# Nanobody design against a Bacillus YpoC-like protein

The target is a YpoC-like domain-containing protein from Bacillus. Its site spans helices and loops and mixes hydrophobic with charged side chains. All structures and binding effects described here are computed; none are measured.

Target sequence: MNLSKPWLEEDKYIPQLLQEWKSLEIEIKTLFANRQNDAVLLPMKQGIDLLIRFVFWSNKLPVVKLEEADIDGLLIKPVNFMERIQFLMLRPNLYPSFRQLTELFSEQEKQYSKYLAIEETKRKK

Starting nanobody (VHH): DVQLQESGGGLVQAGGSLRLSCAASGSVSSFEVMGWWRQAPGKEREFVARISDEGITDLADSVKGRFTISIDSAENTLALQMNRLKPEDTAVYYCFAARERLYWGQGTQVTVSS

The two are predicted to dock like this:
Amino acid sequence: MNLSKPWLEEDKYIPQLLQEWKSLEIEIKTLFANRQNDAVLLPMKQGIDLLIRFVFWSNKLPVVKLEEADIDGLLIKPVNFMERIQFLMLRPNLYPSFRQLTELFSEQEKQYSKYLAIEETKRKK
Amino acid sequence: DVQLQESGGGLVQAGGSLRLSCAASGSVSSFEVMGWWRQAPGKEREFVARISDEGITDLADSVKGRFTISIDSAENTLALQMNRLKPEDTAVYYCFAARERLYWGQGTQVTVSS
């Protein structure tokens, strides 16, 4: 099947997305370590796009416009996601923004893993 | 501007069936995906089922084989057929849809007595 909508098979594509993030995180970390702060802008934008995809795909949804009222209804998301994503989008080439992005990914992975474990428990019934 | 309205909830005995409907103020065919989430008292909201604009469906493992999700183009509604209901299916059921943003319904109560 040539699927143009990866969010329909999120359990297949989320692992690929996380591999892309791992590579990108290493790149960004290296750029900051070499004091190439202006060069992080593009890979930080790419990382933000990956995080947004991760959040929506975790909830079995396509990426749509970020609206706080709509995001409040999602189960699988980091705490205070809207405020935190807005912070890092404002100044993506700052080191605190990279730290926030890394934390958001880690939190989303934990939330997604929790969901998968809960679903596995229900499968026994 | 888009409004989703659930109907068809109620009280049913275990083993029974219910059919939920979700009416949209616009065409149901305009959404990339529609579906259902549910929330039992004291629990987190959980995924039930979704259907894409191409008719691709996905259901939670706990309801596979018992629930069927569909689009009724003639009625312009999303439907959830719930068969062989169990007390653990008791929850408020929320319709959702995605297009340029997410839309949520207000919810309809389903109560399954033992």
């Amino acid at each position: 099947m040539n699927l143009s909508k990866p969010w329909l098979e999120e359990d297949k594509y989320i692992p690929q997305l996380l591999q892309e993030w791992k590579s990108l995180e290493i790149e960004i970390k290296t750029l900051f370590a070499n004091r190439q702060n202006d060069a992080v802008l593009l890979p930080m934008k790419q990382g933000i796009d990956l995080l947004i995809r991760f959040v929506f795909w975790s909830n079995k949804l396509p990426v749509v416009k970020l609206e706080e009222a709509d995001i409040d209804g999602l189960l699988i998301k980091p705490v205070n996601f809207m405020e935190r994503i807005q912070f890092l989008m404002l100044r993506p080439n700052l080191y605190p923004s990279f730290r926030q992005l890394t934390e958001l990914f880690s939190e989303q992975e934990k939330q997604y893993s929790k969901y998968l474990a809960i679903e596995e428990t229900k499968r026994k019934k | 501007d888009v409004q989703l309205q659930e109907s068809g909830g109620g009280l049913v005995q275990a083993g029974g069936s219910l059919r939920l409907s979700c009416a949209a103020s616009g065409s149901v065919s305009s959404f990339e995906v529609m579906g259902w989430w549910r929330q039992a008292p004291g629990k987190e909201r959980e995924f039930v089922a979704r259907i894409s604009d191409e008719g691709i469906t996905d259901l939670a493992d706990s309801v596979k084989g018992r629930f069927t999700i569909s689009i009724d183009s003639a009625e312009n509604t999303l439907a959830l057929q719930m068969n062989r209901l169990k007390p653990e299916d008791t929850a408020v059921y929320y319709c959702f849809a995605a297009r340029e943003r997410l839309y949520w319904g207000q919810g309809t109560q389903v109560t399954v007595s033992s």

Numbering is sequential along each chain. Initially, the binder's CDR1 rests on target W7 and P62, CDR2 meets K5, W7, L8, E10 and K60, and CDR3 covers residues from L61 to L74. Each design modifies the incumbent, the best design so far.

Design 1. Carrying R50K, the binder is predicted to interact more weakly than the starting design. Its CDR2 arginine hydrogen-bonds to the backbone of target W7, L8 and K60 and pairs with E10. Lysine has fewer hydrogen-bond donors, but the variant yields no reliable pose to show what is lost.

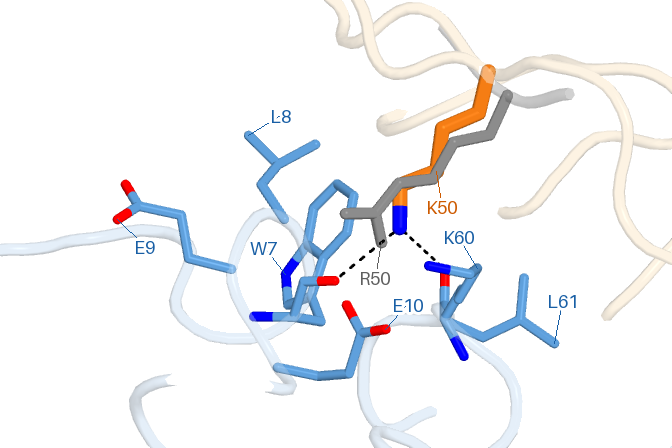
R50K near target W7, L8, E10 and K60, with the old side chain gray, the new one orange and target residues blue. These views use one predicted model apiece and draw its polar contacts as dashes; the discussion ignores those that don't recur across predictions.

Design 2. D58W is flagged for a large predicted affinity loss. The CDR2 aspartate forms a salt bridge with target K60, which bulky, neutral tryptophan cannot replace. This may be why no dependable complex emerges.

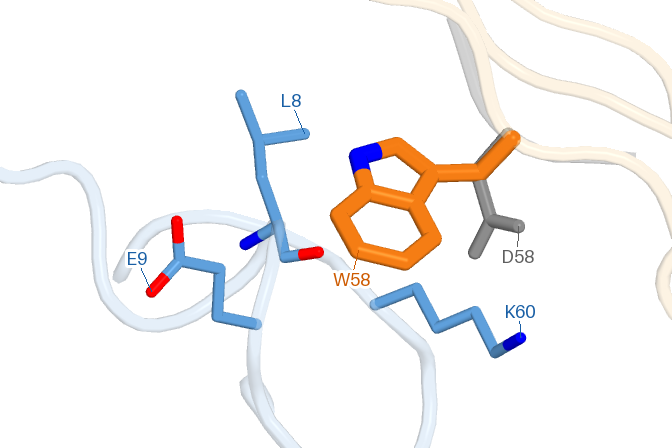
D58W beside target L8, E9 and K60.

Design 3. In the S52T/D58E/R101H variant, predicted recognition of the target improves. In CDR2, T52 still touches target L8 and E58 keeps the bridge to K60. In CDR3, H101 trades the salt bridge with target D70 for a hydrogen bond and adds contact with K65. Binder E54 also gains a bridge to target K5. No single change can be credited, and all three carry forward.

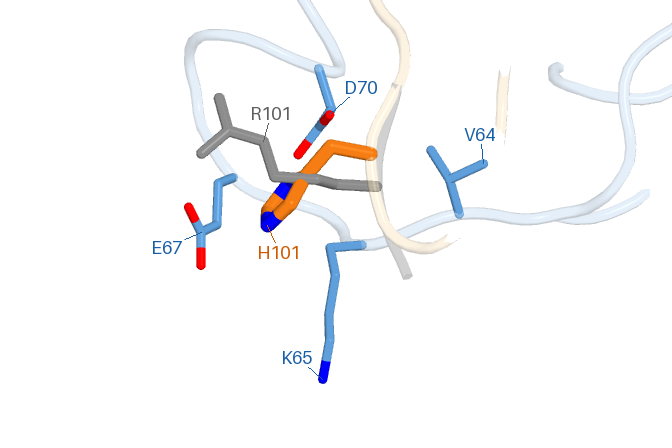
R101H among target V64, K65, E67 and D70.

Design 4. On evaluation, E58Y/A98K is predicted to bind far more weakly than the incumbent. Tyrosine removes the acid paired with target K60, while lysine puts a charge in CDR3 where alanine grazed hydrophobic target L61 and V64. Either could explain why the binder cannot be placed reliably.

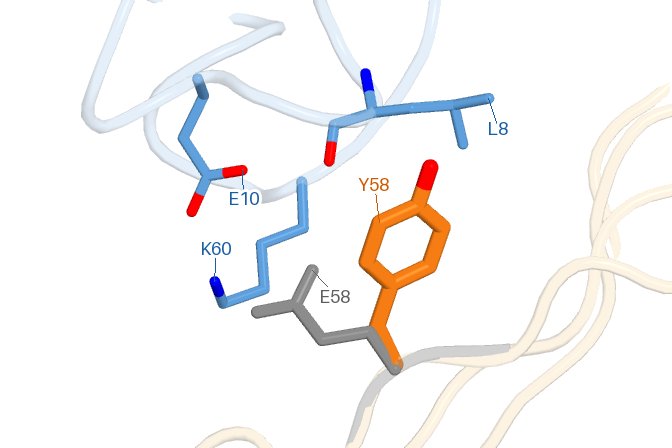
E58Y laid onto the earlier pose, near target L8, E10 and K60.

Design 5. E32D/R50W in the binder is expected to lower affinity sharply. Aspartate shortens the CDR1 side chain lying against target W7 and P62, and tryptophan probably cannot reproduce the hydrogen bonds from binder R50 to the target backbone. The resulting pose is uncertain.

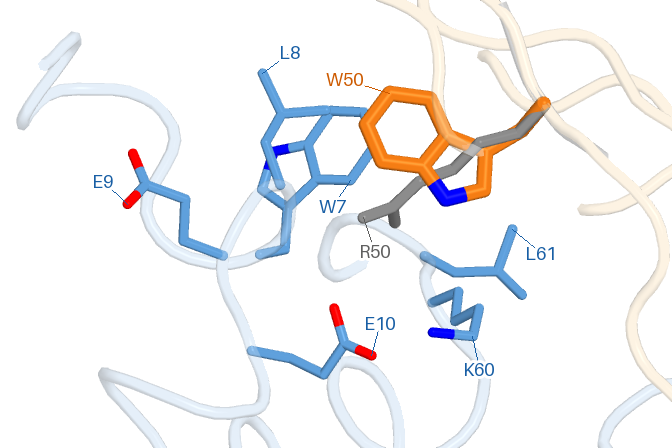
R50W laid onto the earlier pose, near target W7, L8, E10 and K60.

Design 6. Modelled binding strength for E32F/R50S/F96V seems far lower than for the incumbent. Serine is probably too short to reach the target backbone, valine offers less surface to target L61, and phenylalanine adds bulk beside W7 and P62. Without a trustworthy pose, these remain inferences.

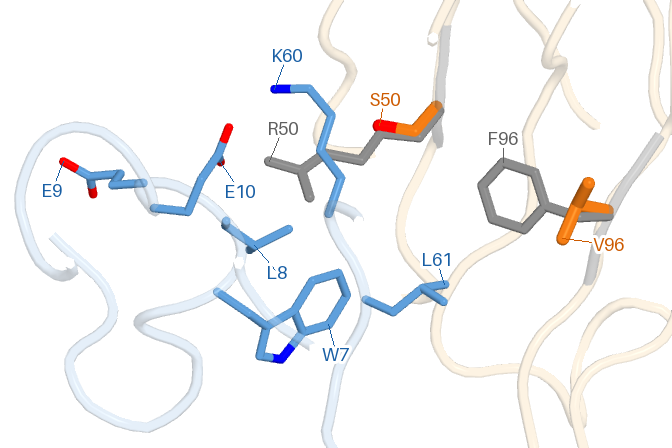
R50S/F96V laid onto the earlier pose, near target W7, L8, K60 and L61.

Design 7. Carrying F96N/H101R, the binder forms a predicted interaction that roughly matches the incumbent's. In CDR3, asparagine gives up phenylalanine's contact with target L61, while arginine replaces histidine's contacts with a salt bridge to D70. A loss and a gain may cancel. Neither change is kept.

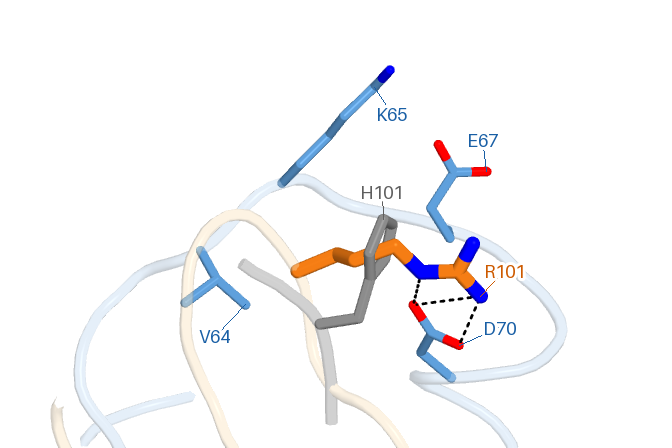
H101R near target V64, K65, E67 and D70.

Design 8. R50K/F96L is flagged for a predicted affinity gain. Binder K50 keeps hydrogen bonds to the backbone of target W7 and K60 but gives up L8 and E10. Binder L96 still touches target L61, now joined by framework W37. Since R50K alone fared worse in design 1, the gain may come from leucine or depend on the surrounding changes. This becomes the incumbent.

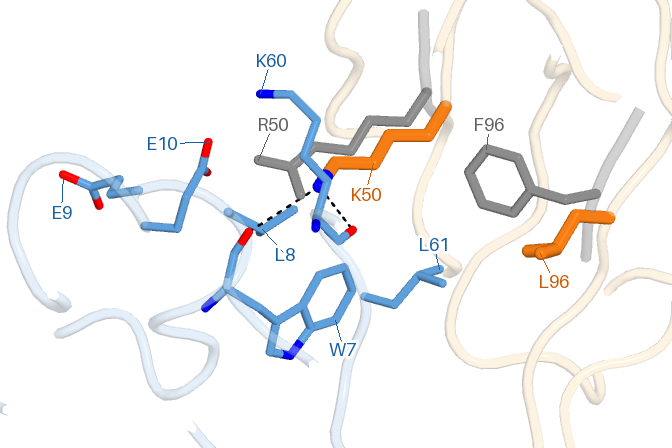
R50K/F96L with target W7, L8, E10, K60 and L61.

Design 9. In the K50R/E54D/E100Y variant, computed recognition is poorer than in the incumbent. Binder R50 regains target L8, D54 bridges to target K5, and Y100 retains the backbone hydrogen bond with target K65. However, binder H101 loses target E67 and D70, which may outweigh the gains.

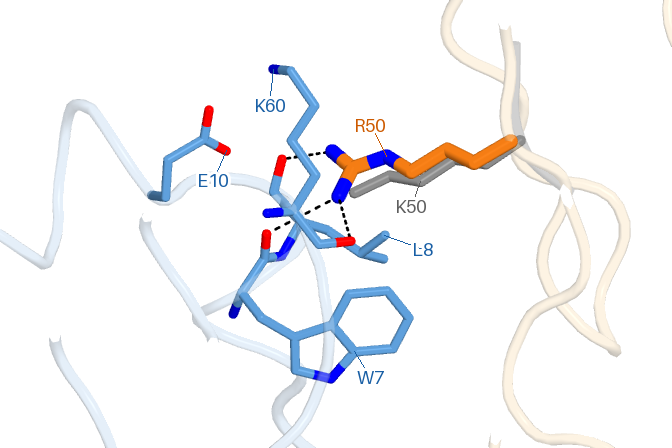
K50R near target W7, L8, E10 and K60.

Design 10. Evaluated alone, H101R is predicted to bind more strongly than the incumbent. Arginine replaces the hydrogen bond to target D70 with a salt bridge and stays against E67, while binder L102 gains packing against target F56 and D70. A long, positive side chain appears to suit this acidic patch. The change is retained.

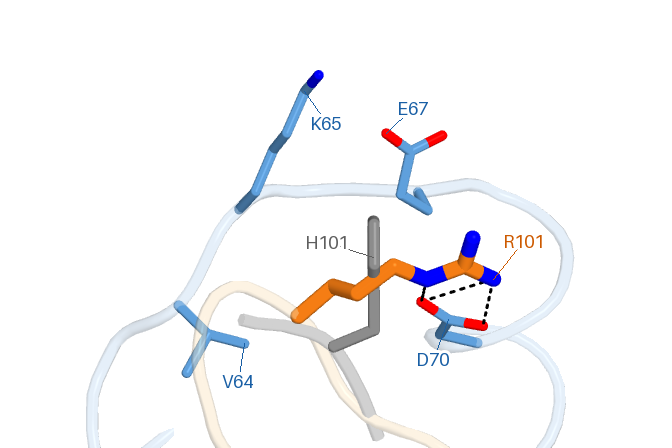
H101R beside target V64, K65, E67 and D70.

Design 11. E32R/I56L in the binder is expected to lower affinity. Arginine keeps target P62 and hydrogen-bonds to the V63 backbone but leaves W7. In CDR2, leucine only brushes target L8, where isoleucine sat snugly. Reduced packing on these hydrophobic residues is a plausible cause.

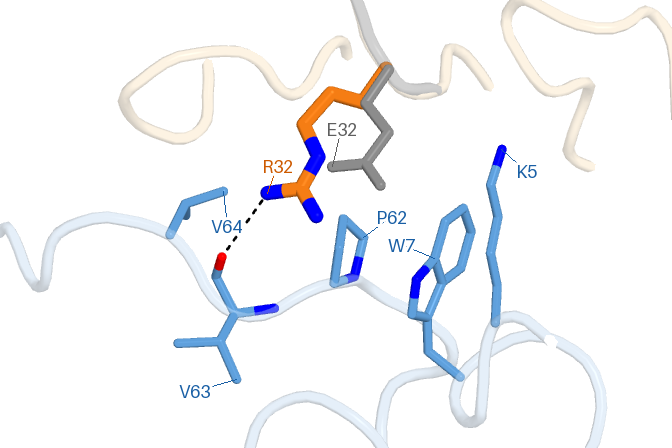
E32R near target W7, P62 and V63.

Design 12. Predicted binding strength for V33M/R99I seems far lower than for the incumbent. In CDR1, methionine keeps target W7 but loses P62, and in CDR3 isoleucine loses a faint contact with target V64. The binder shifts, and its E32 also leaves target P62. Methionine may fit poorly, although its effect is not isolated.

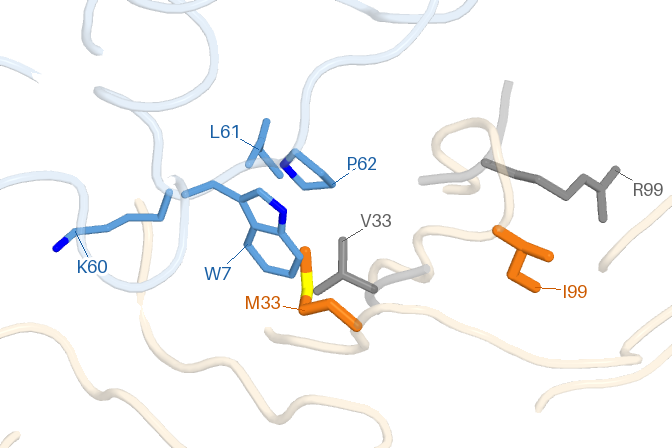
V33M/R99I with target W7, K60, L61 and P62.

Design 13. Carrying R101L/L102Q, the binder forms a much weaker predicted interaction than the incumbent. Leucine cannot bridge to target D70, and glutamine brings a polar group into the pocket lined by target F56, L61, V64 and L74. Both probably mismatch their surroundings, and no convincing pose results.

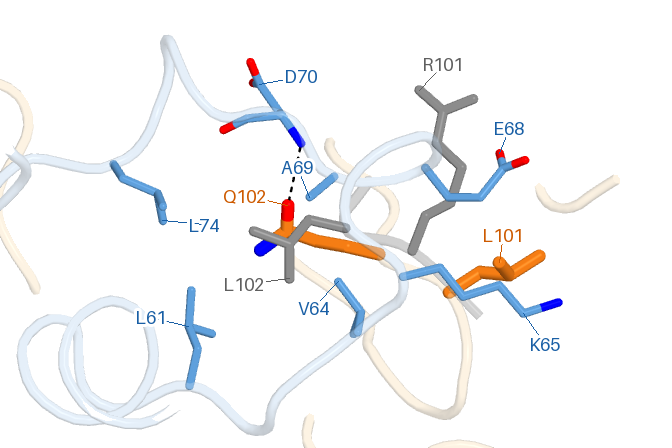
R101L/L102Q near target L61, V64, D70 and L74.

Design 14. E32F/L102K is flagged for a large predicted affinity loss. Phenylalanine replaces the glutamate against target W7 and P62, and lysine would bury a charge in the hydrophobic pocket that binder L102 fills. That burial is a likely cost, though the binder's placement is unresolved.

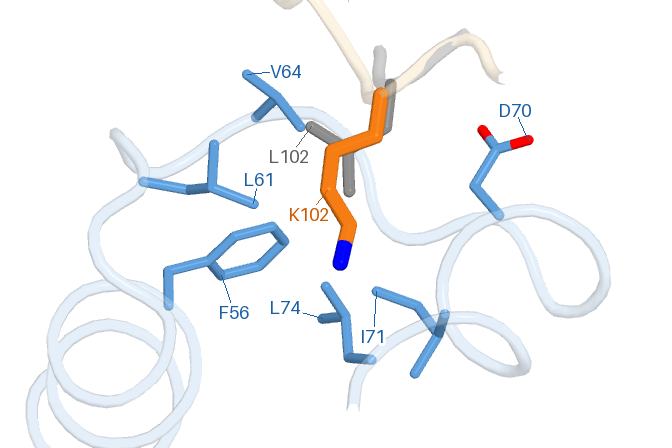
L102K laid onto the earlier pose, among target F56, L61, V64 and L74.

Design 15. In the E32L/T52K/R101K variant, modelled recognition is far poorer than in the incumbent. Binder position 32 loses target P62, position 52 loses W7, and position 101 loses E67 and the D70 bridge. The pose moves, and binder V33 and K50 also leave target W7, so the damage appears widespread.

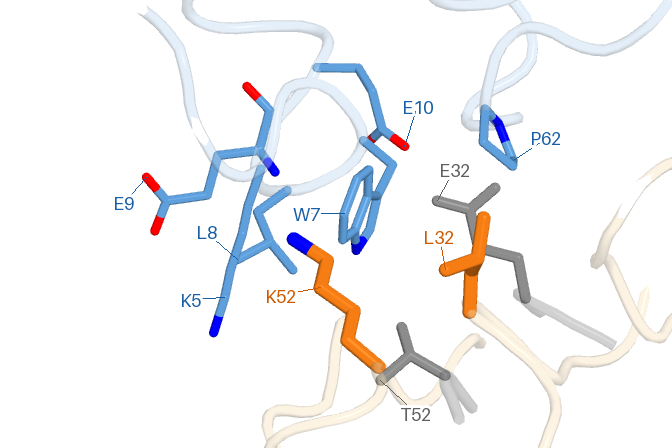
E32L/T52K near target W7, L8 and P62.

Design 16. On evaluation, D53G/R99T/R101K is predicted to bind more weakly than the incumbent. Glycine removes a CDR2 salt bridge to target K5. Threonine grazes target V64 as arginine did, and lysine preserves the contacts with target E67 and D70. The missing bridge is the visible loss, but any of the three changes may contribute.

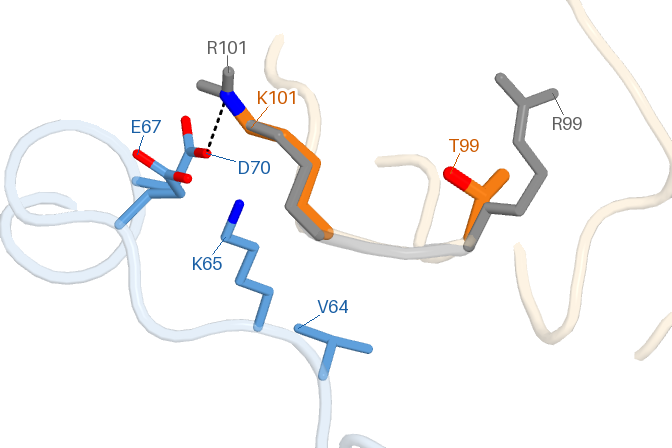
R99T/R101K with target V64, K65, E67 and D70.

Design 17. R99D in the binder is expected to lower affinity greatly. Both side chains only skim target V64. Binder E100 gains a bridge to target K65, and binder L102 loses target F56. These contacts hardly explain so large an effect; the charge reversal may disturb CDR3 or its attraction to the acidic patch.

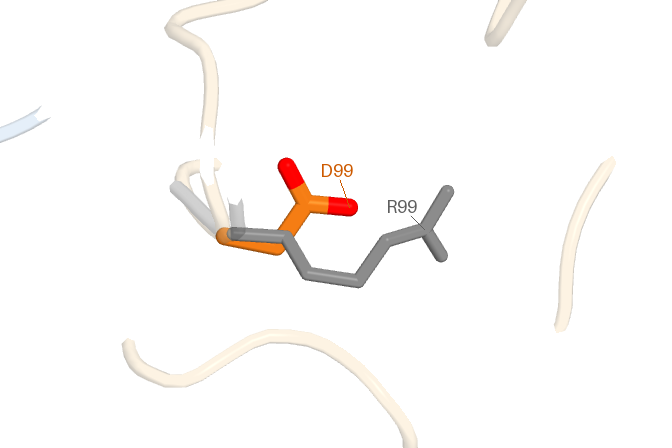
R99D, with no target residue close enough to be drawn.

Design 18. Computed binding strength for E32T/I56K/R101F seems far lower than for the incumbent. The binder adopts a different pose, with its T32 on target K114, its F101 on target P15 and its K56 lacking a steady partner. Losing the bridge to target D70 and the packing on W7, L8 and P62 may undo the original arrangement.

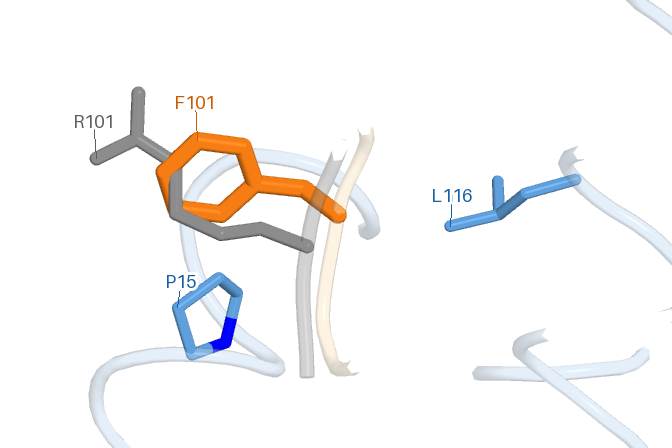
R101F near target P15 and L116, with the old binder laid onto the new pose.

Design 19. Carrying L102Y, the binder is predicted to interact far more weakly than the incumbent. Tyrosine keeps target F56, L61 and V64, adds A69 and hydrogen-bonds to the P62 backbone, but leaves D70 and L74. Binder E32 loses target P62, and binder D61 its bridge to target R123. The larger, more polar ring apparently fits at the expense of the wider interface.

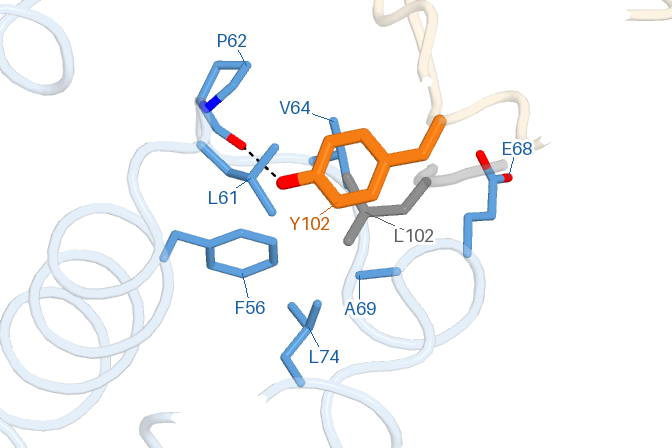
L102Y among target F56, L61, P62, V64, A69 and L74.

The best design overall is design 10, which carries R50K/S52T/D58E/F96L and is predicted to bind far better than the start.

Final sequence: DVQLQESGGGLVQAGGSLRLSCAASGSVSSFEVMGWWRQAPGKEREFVAKITDEGITELADSVKGRFTISIDSAENTLALQMNRLKPEDTAVYYCLAARERLYWGQGTQVTVSS

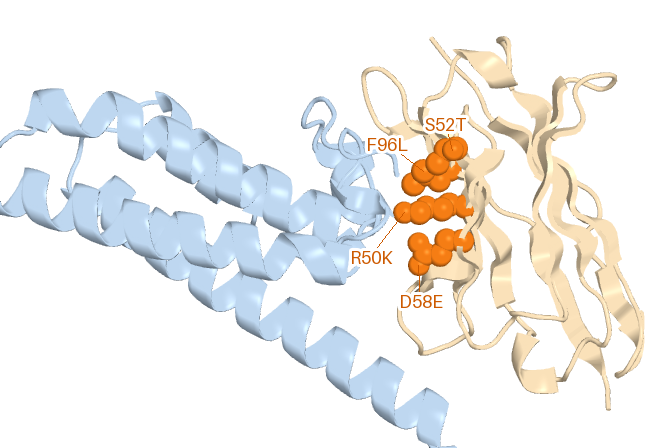
The final complex, with the target pale blue, the binder pale orange and side chains that differ from the start as orange spheres.

The predictions favor a binder whose CDR3 places leucine 102 in the pocket of target F56, L61, V64 and L74, and arginine 101 against target E67 and D70. Binder position 96 suits leucine against target L61, and position 99 favors arginine despite little direct contact. Across CDR1 and CDR2, the favored binder packs E32, V33, T52 and I56 around target W7, L8 and P62. It offers a long, basic hydrogen-bond donor at position 50, with lysine succeeding alongside its L96, and acids at 53, 54 and 58 for target K5 and K60.

The clearest changes to avoid, each tested alone, are tyrosine at binder position 102, aspartate at 99 and tryptophan at 58. Combined changes also argue, less decisively, against polar or charged residues at 102, hydrophobic ones at 101, small or aromatic ones at 50, and replacements at 32 or 33.